How does a small protein grip a surface where greasy and charged groups lie side by side? This site on LolD, the ATP-binding protein of the lipoprotein-releasing system of Enterobacterales, posed that problem. Its leucines, isoleucines and phenylalanines sat among lysines, arginines and histidines, whose polar groups are costly to take out of water.

Here is the target: MNNNIILQCINLTKSFYRKKEEIRTLNKISLKIRKGDITFITGKSGSGKSTLLHLLGGLDKPTSGSILFDGVSLHSMSSNEIAKLRNLKLGFIFQFHHLLLDFNVLENIAIPSLISKKSIQESKEKSYEILKKVHLEKKINKYPSELSGGERQRVAIARALVNQPSLVIADEPTSHLDKNNAKIIFDLIFELNSNLNTSFLIVSHDLRFIKKAPILLEMKNGQLFNNKN

And here is the 91-residue minibinder we started from: DKLDKEQVKIFEKLGGISSEQAKKLLRILIVGNPDGSDSLLERILKLLKKMEDSGKEKAEEYKEQIKEELKSYDIEIRYYLEQFVDMMNEQ

In silico complex, binder last:
């Protein structure tokens, strides 16, 4: 038994059905994420990468197989328990930031803390501290329309981190950004991993950064393969 | 403020979602999502009230109905709204 495993899936399979035709998006995927890891998953569009992240994040249920977080099966959890897991132990960075346009930077970052029923004052304090770590403390009263695309993505990263999760799952976090901003986002992710010891699971096909990945996996036809690292 | 008078009335009518934190989160359904509508908001608010007025077993049924109403939103928006709904009766 190894207690440094934060997330594990075993023979994870996901099928969708259309007029009795089975479309097996994931086929018996097994994966271990250890505390402090940065793991990259690459692969062609449509290979199942986002489906995998949604299952591992507890956003969808697998057809078969199991998912364990800190050794506890997601299948044994109620909807409330899974919601608490997502709120307190997981962060999500989506391809498109989906910041709430009528909330300023500080308020957008505070959302996961407010869902935890922390006081408004405590939530503002936590949000300000994470803003410093993503180097945006001078923008706290700005609205999303006043930010660049790279700045909006840094706000989304801060939001994913405000509750100090053990694992952050990122789905194509730089695909919509230019080269310079994509580098800033990946450099920030590596900085946050080093400084906070937060684990990251990142789906990307940006060749500039997957070649530097500490752990690199490839998804092909619903299956996951180790690449040399 | 970004809310009009009618939206404020609906939000205050739900005053049983009692904290300022809860009220700020519910504005996601009114202000922060361009796909929202008055009819969707009204349906969600009715379900939330039914959820608060019912026992645990019936409340879980209403939670699932709220999640069904939210399926038109992208997963990213639903991520936070569904967490809020699932955690509302945790005390």

Every structure and every effect on binding came from a prediction model's assessment of the interface, and nothing was measured.

The first candidate, Q83D in binder helix 5, came out behind the starting design in the prediction. It exchanged a neutral amide for a shorter, charged side chain. Neither design could be placed reliably on the target, so no contacts explained the difference.

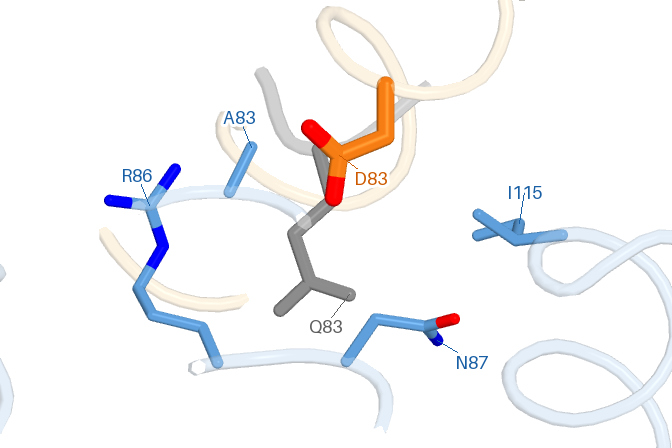
Q83D near target Ala83, Arg86, Asn87 and Ile115, with the old side chain in gray, the new one in orange and target residues in blue. The close-ups each come from a single predicted structure, whose polar contacts are dashed; the text goes by what most predictions agree on, which may be fewer bonds.

Y80Q, on the same helix, was predicted to destabilize the complex. Replacing an aromatic ring with an amide removed surface that could be buried, but the binder's position remained uncertain, leaving that explanation a guess.

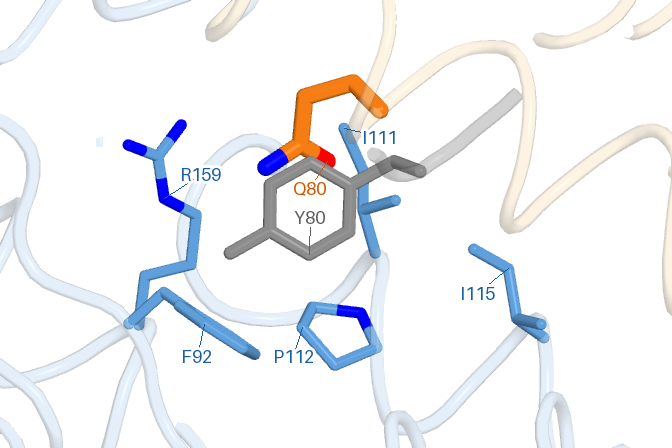
Y80Q with target Phe92, Ile111, Pro112, Ile115 and Arg159.

E20K+Y79F+E90R also came out behind. It reversed charges in helix 2 and the terminal loop, and removed a hydroxyl from helix 5. Without a dependable pose or separate tests, no single mutation could be blamed.

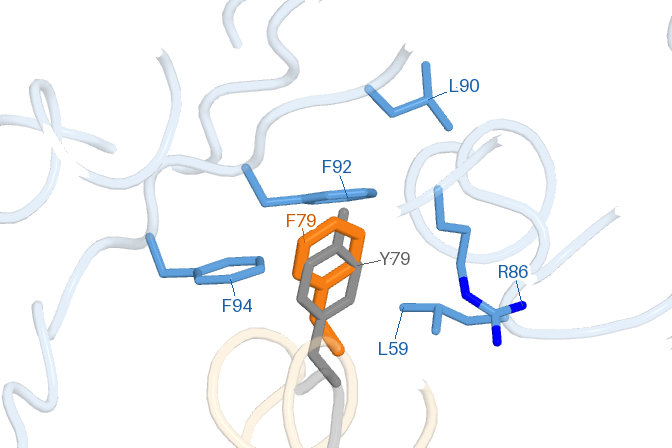
Y79F with target Leu59, Arg86, Leu90, Phe92 and Phe94.

L25N+G32S+E76L fell behind in the prediction too. Helix 2 became more polar, while helix 5 traded an acid for a hydrophobic side chain. Again there were no trustworthy contacts to read, and the starting design remained the current lead.

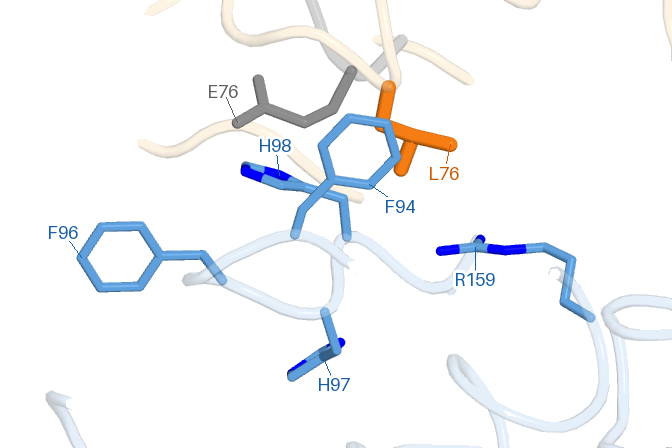
E76L with target Phe94, Phe96, His97, His98 and Arg159.

Q21L+V31A+D86E was predicted to stabilize the complex greatly, and became the current lead. Now we had a well-defined pose. In helix 2, binder Leu21 lay against target Leu114, Lys117 and Ile120, whose hydrocarbon portions plausibly suited leucine better than glutamine. Binder Ala31 had no consistent partner. In helix 5, Glu86 rested on target Ser79 and Ala83 and made a backbone hydrogen bond to Asn80. The mutations arrived together, so they shared the credit.

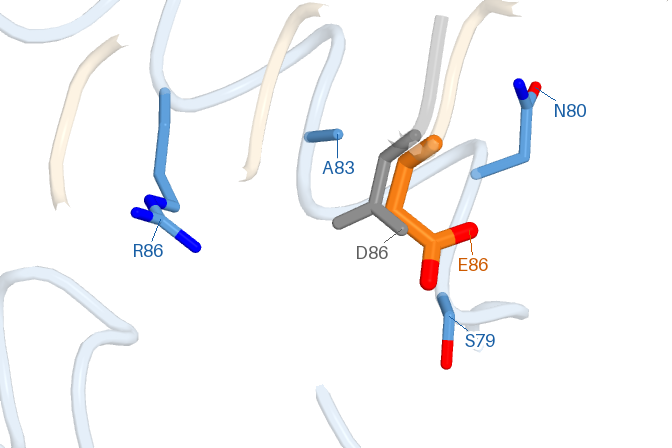
D86E with target Ser79, Asn80, Ala83 and Arg86.

A22G, in helix 2, came out behind this new lead. Neither residue touched the target consistently. Elsewhere, binder Glu86 gained contacts with target Asn80, but binder Tyr79 lost its backbone hydrogen bond to Arg86, and binder Met87 left Ile115. Glycine tends to loosen helices, so the cost may have been indirect.

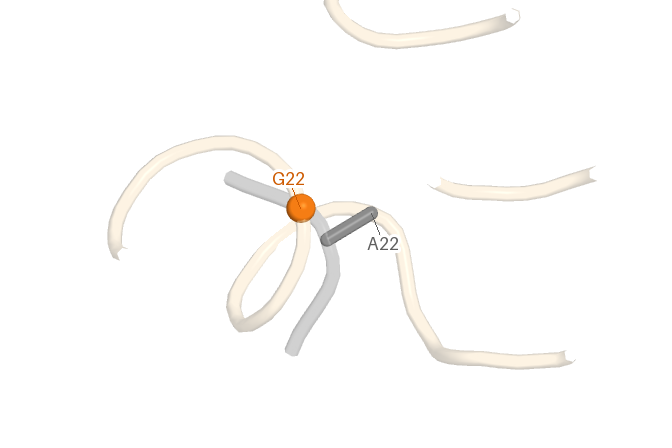
A22G, with no target residue close enough to be drawn.

Y79D was predicted to destabilize the complex severely. From helix 5, the tyrosine had nestled against target Leu59, Arg86, Phe92 and Phe94, and with aspartate the defined pose vanished. A small carboxylate was presumably a poor substitute for a ring in this largely hydrophobic patch, even with an arginine nearby.

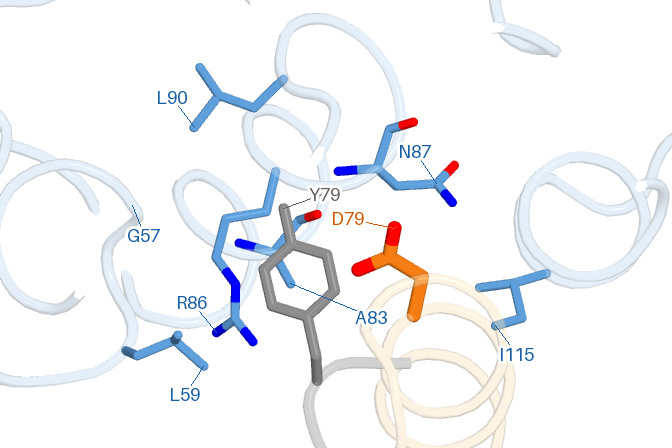
Y79D laid onto the earlier design's pose, with target residues including Gly57, Leu59, Arg86 and Leu90.

E86Q came out far behind in the prediction. The binder's glutamate had contacted target Ser79, Asn80 and Ala83, whereas the similarly sized glutamine left no reliable pose. Charge may have mattered, but the glutamate had shown no salt bridge, so its contacts did not explain so large a loss.

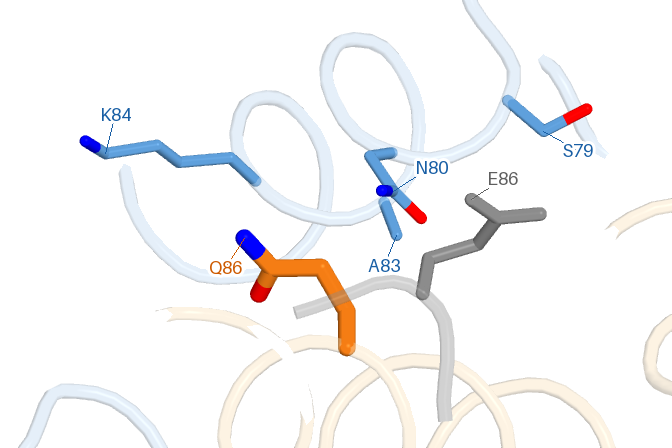
E86Q with target Ser79, Asn80, Ala83 and Lys84.

I28M+Q83Y+F84W was predicted to destabilize the complex strongly. Binder Ile28, in helix 2, had fitted against target Leu100, Phe103 and Ile111. In helix 5, Gln83 had touched target Arg86 and hydrogen-bonded to Asn87, while Phe84 had leaned on target Ile115. The candidate could no longer be positioned with confidence. Larger rings may have crowded the interface, or flexible methionine may have fitted less well, but these effects were not separated.

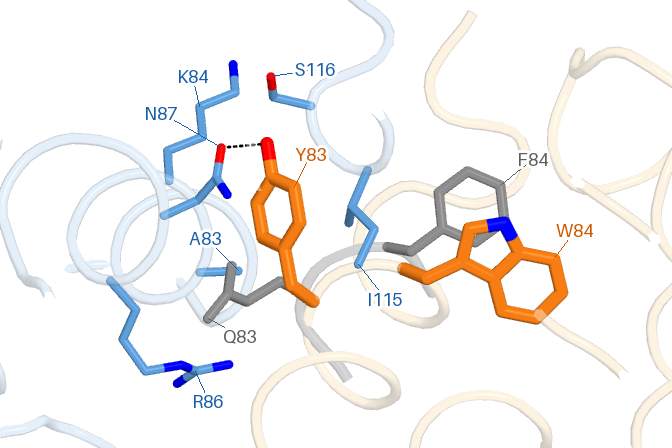
Q83Y+F84W with target residues including Arg86, Asn87, Ile115 and Ser116.

D74P, in the loop before helix 5, came out ahead in the prediction and was carried forward. Aspartate and proline both only grazed target His98. Farther away, binder Ala31 gained contact with target Leu100, while binder Leu21 lost Ile120. Hydrogen bonds from binder Arg27 to the target's Asp102 backbone, and from the binder's Tyr79 backbone to Arg86, also disappeared. These shifts offered no clear explanation, though proline may have stiffened the entry into the helix.

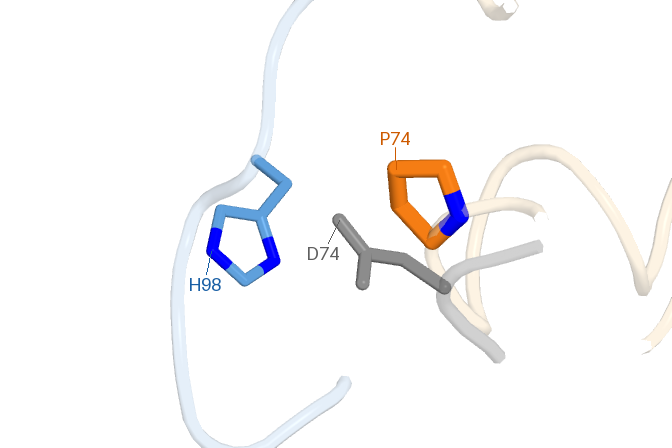
D74P beside target His98.

I17D, in the loop before helix 2, fell far behind the current lead. Isoleucine had lain against target Lys117, but aspartate held no lasting contact despite its complementary charge. Binder Gly15 also lost its backbone hydrogen bond to that lysine. Binder Met87 exchanged target Ile115 for Ala83, and binder Glu86 gained a hydrogen bond to Ser79. The loop apparently held the lysine through nonpolar contact and backbone bonding, which an acid did not replace.

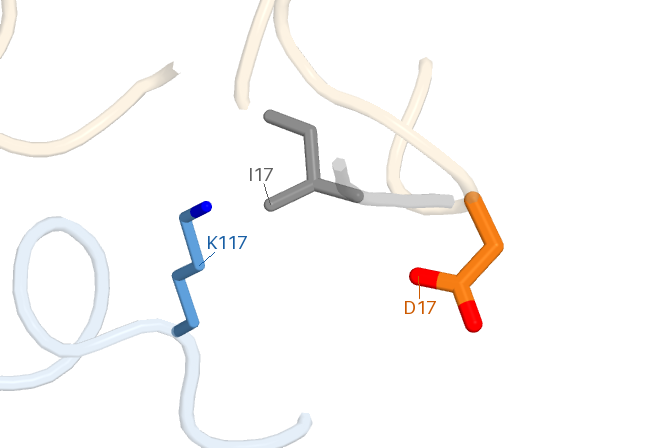
I17D beside target Lys117.

D35N left the predicted stability essentially unchanged and was not kept. This binder loop position had no persistent target partner as either acid or amide, which may be why its charge mattered little.

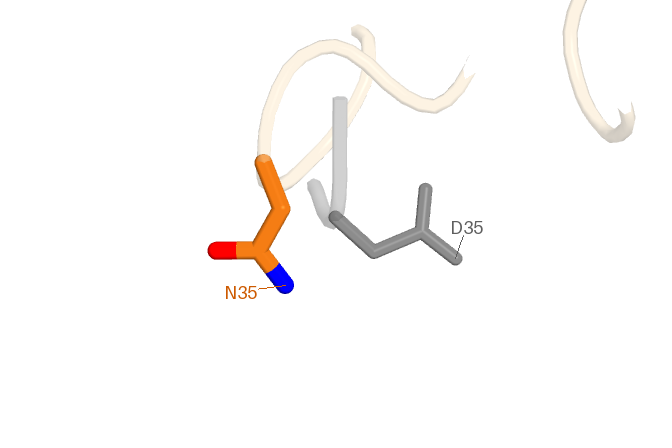
D35N, with no target residue near enough to show.

E76A, in helix 5, was predicted to stabilize the complex and joined the current lead. Glutamate had touched target Phe94 and His98, hydrogen-bonding to both the histidine's backbone and its side chain. Alanine gave up those bonds but kept both neighbors. Meanwhile, binder Arg78 and Tyr79 gained packing against target Leu59 and Gly57, respectively, while binder Gln83 and Glu86 lost it against Arg86 and Ser79. Perhaps the hydrogen bonds had never repaid the cost of partly burying a charge, or the smaller residue let the helix settle differently.

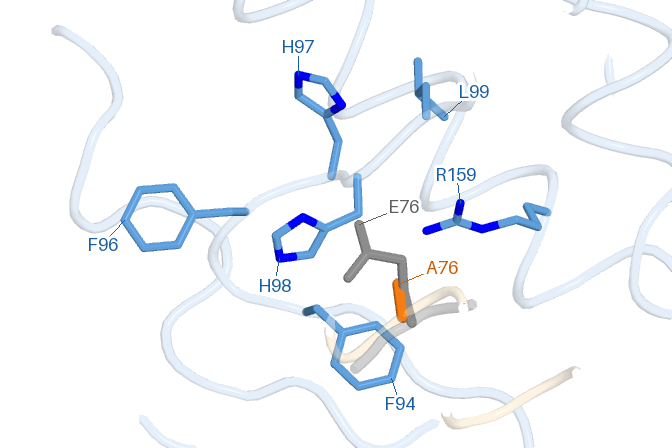
E76A with target residues including Phe94, His97, His98 and Arg159.

E90K, in the terminal loop, came out about level in the prediction and was not retained. Glutamate had touched target Asn80 and formed salt bridges with Lys84 and Lys117, while lysine found no regular partner. Those bridges probably contributed little, as is common near a flexible, solvated chain end.

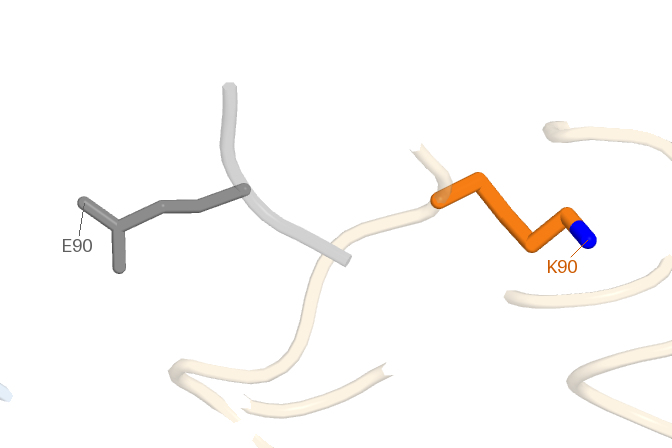
E90K, with the old binder laid onto the new pose and no target residue close enough to be drawn.

E60P+P74Q+R78I was predicted to destabilize the complex sharply. Binder Glu60 had only brushed target Ser79, binder Pro74 had rested on His98, and binder Arg78 had packed against Leu59 and hydrogen-bonded to its backbone. Afterward, no credible pose remained. A proline within helix 4, a loosened loop or the loss of the helix 5 arginine could each have contributed.

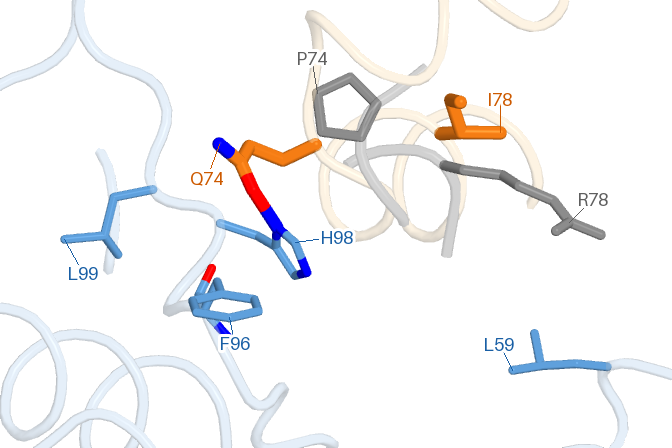
P74Q+R78I with target Leu59, Phe96, His98 and Leu99.

The best design therefore carried Q21L+V31A+D74P+E76A+D86E. It came out far ahead of the start in the prediction, with a confidently modelled interface.

Its sequence was: DKLDKEQVKIFEKLGGISSELAKKLLRILIAGNPDGSDSLLERILKLLKKMEDSGKEKAEEYKEQIKEELKSYPIAIRYYLEQFVEMMNEQ

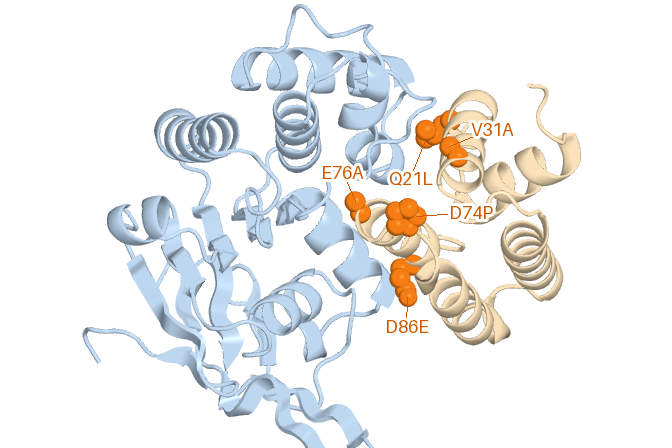
The whole final complex, with the target in pale blue, the binder in pale orange and side chains that differ from the start as orange spheres.

So what did this target want? The predictions favored a largely hydrophobic face built from two binder helices. On helix 5, aromatic Tyr79 covered target Leu59, Phe92 and Phe94, with binder Ile75 alongside, while binder Tyr80, Phe84 and Met87 gathered around target Ile115. On helix 2, aliphatic Leu21 and Leu25 met target Leu114, and binder Ile28 and Ala31 met target Leu100 and Phe103. Several of these roles rested on the modelled structure rather than on isolated mutations.

Around that face, the predictions favored a binder with nonpolar Ile17 against target Lys117, proline at 74, a small alanine at 76, glutamine at 83 bonding to target Asn87, and glutamate rather than glutamine at 86. They disfavored aspartate at binder positions 17, 79 and 83, glutamine at 80, and glycine at 22. They also gave little reason to chase polar contacts for their own sake: the salt bridges at binder position 90 were dispensable, and position 76 did better with a side chain that made no hydrogen bonds.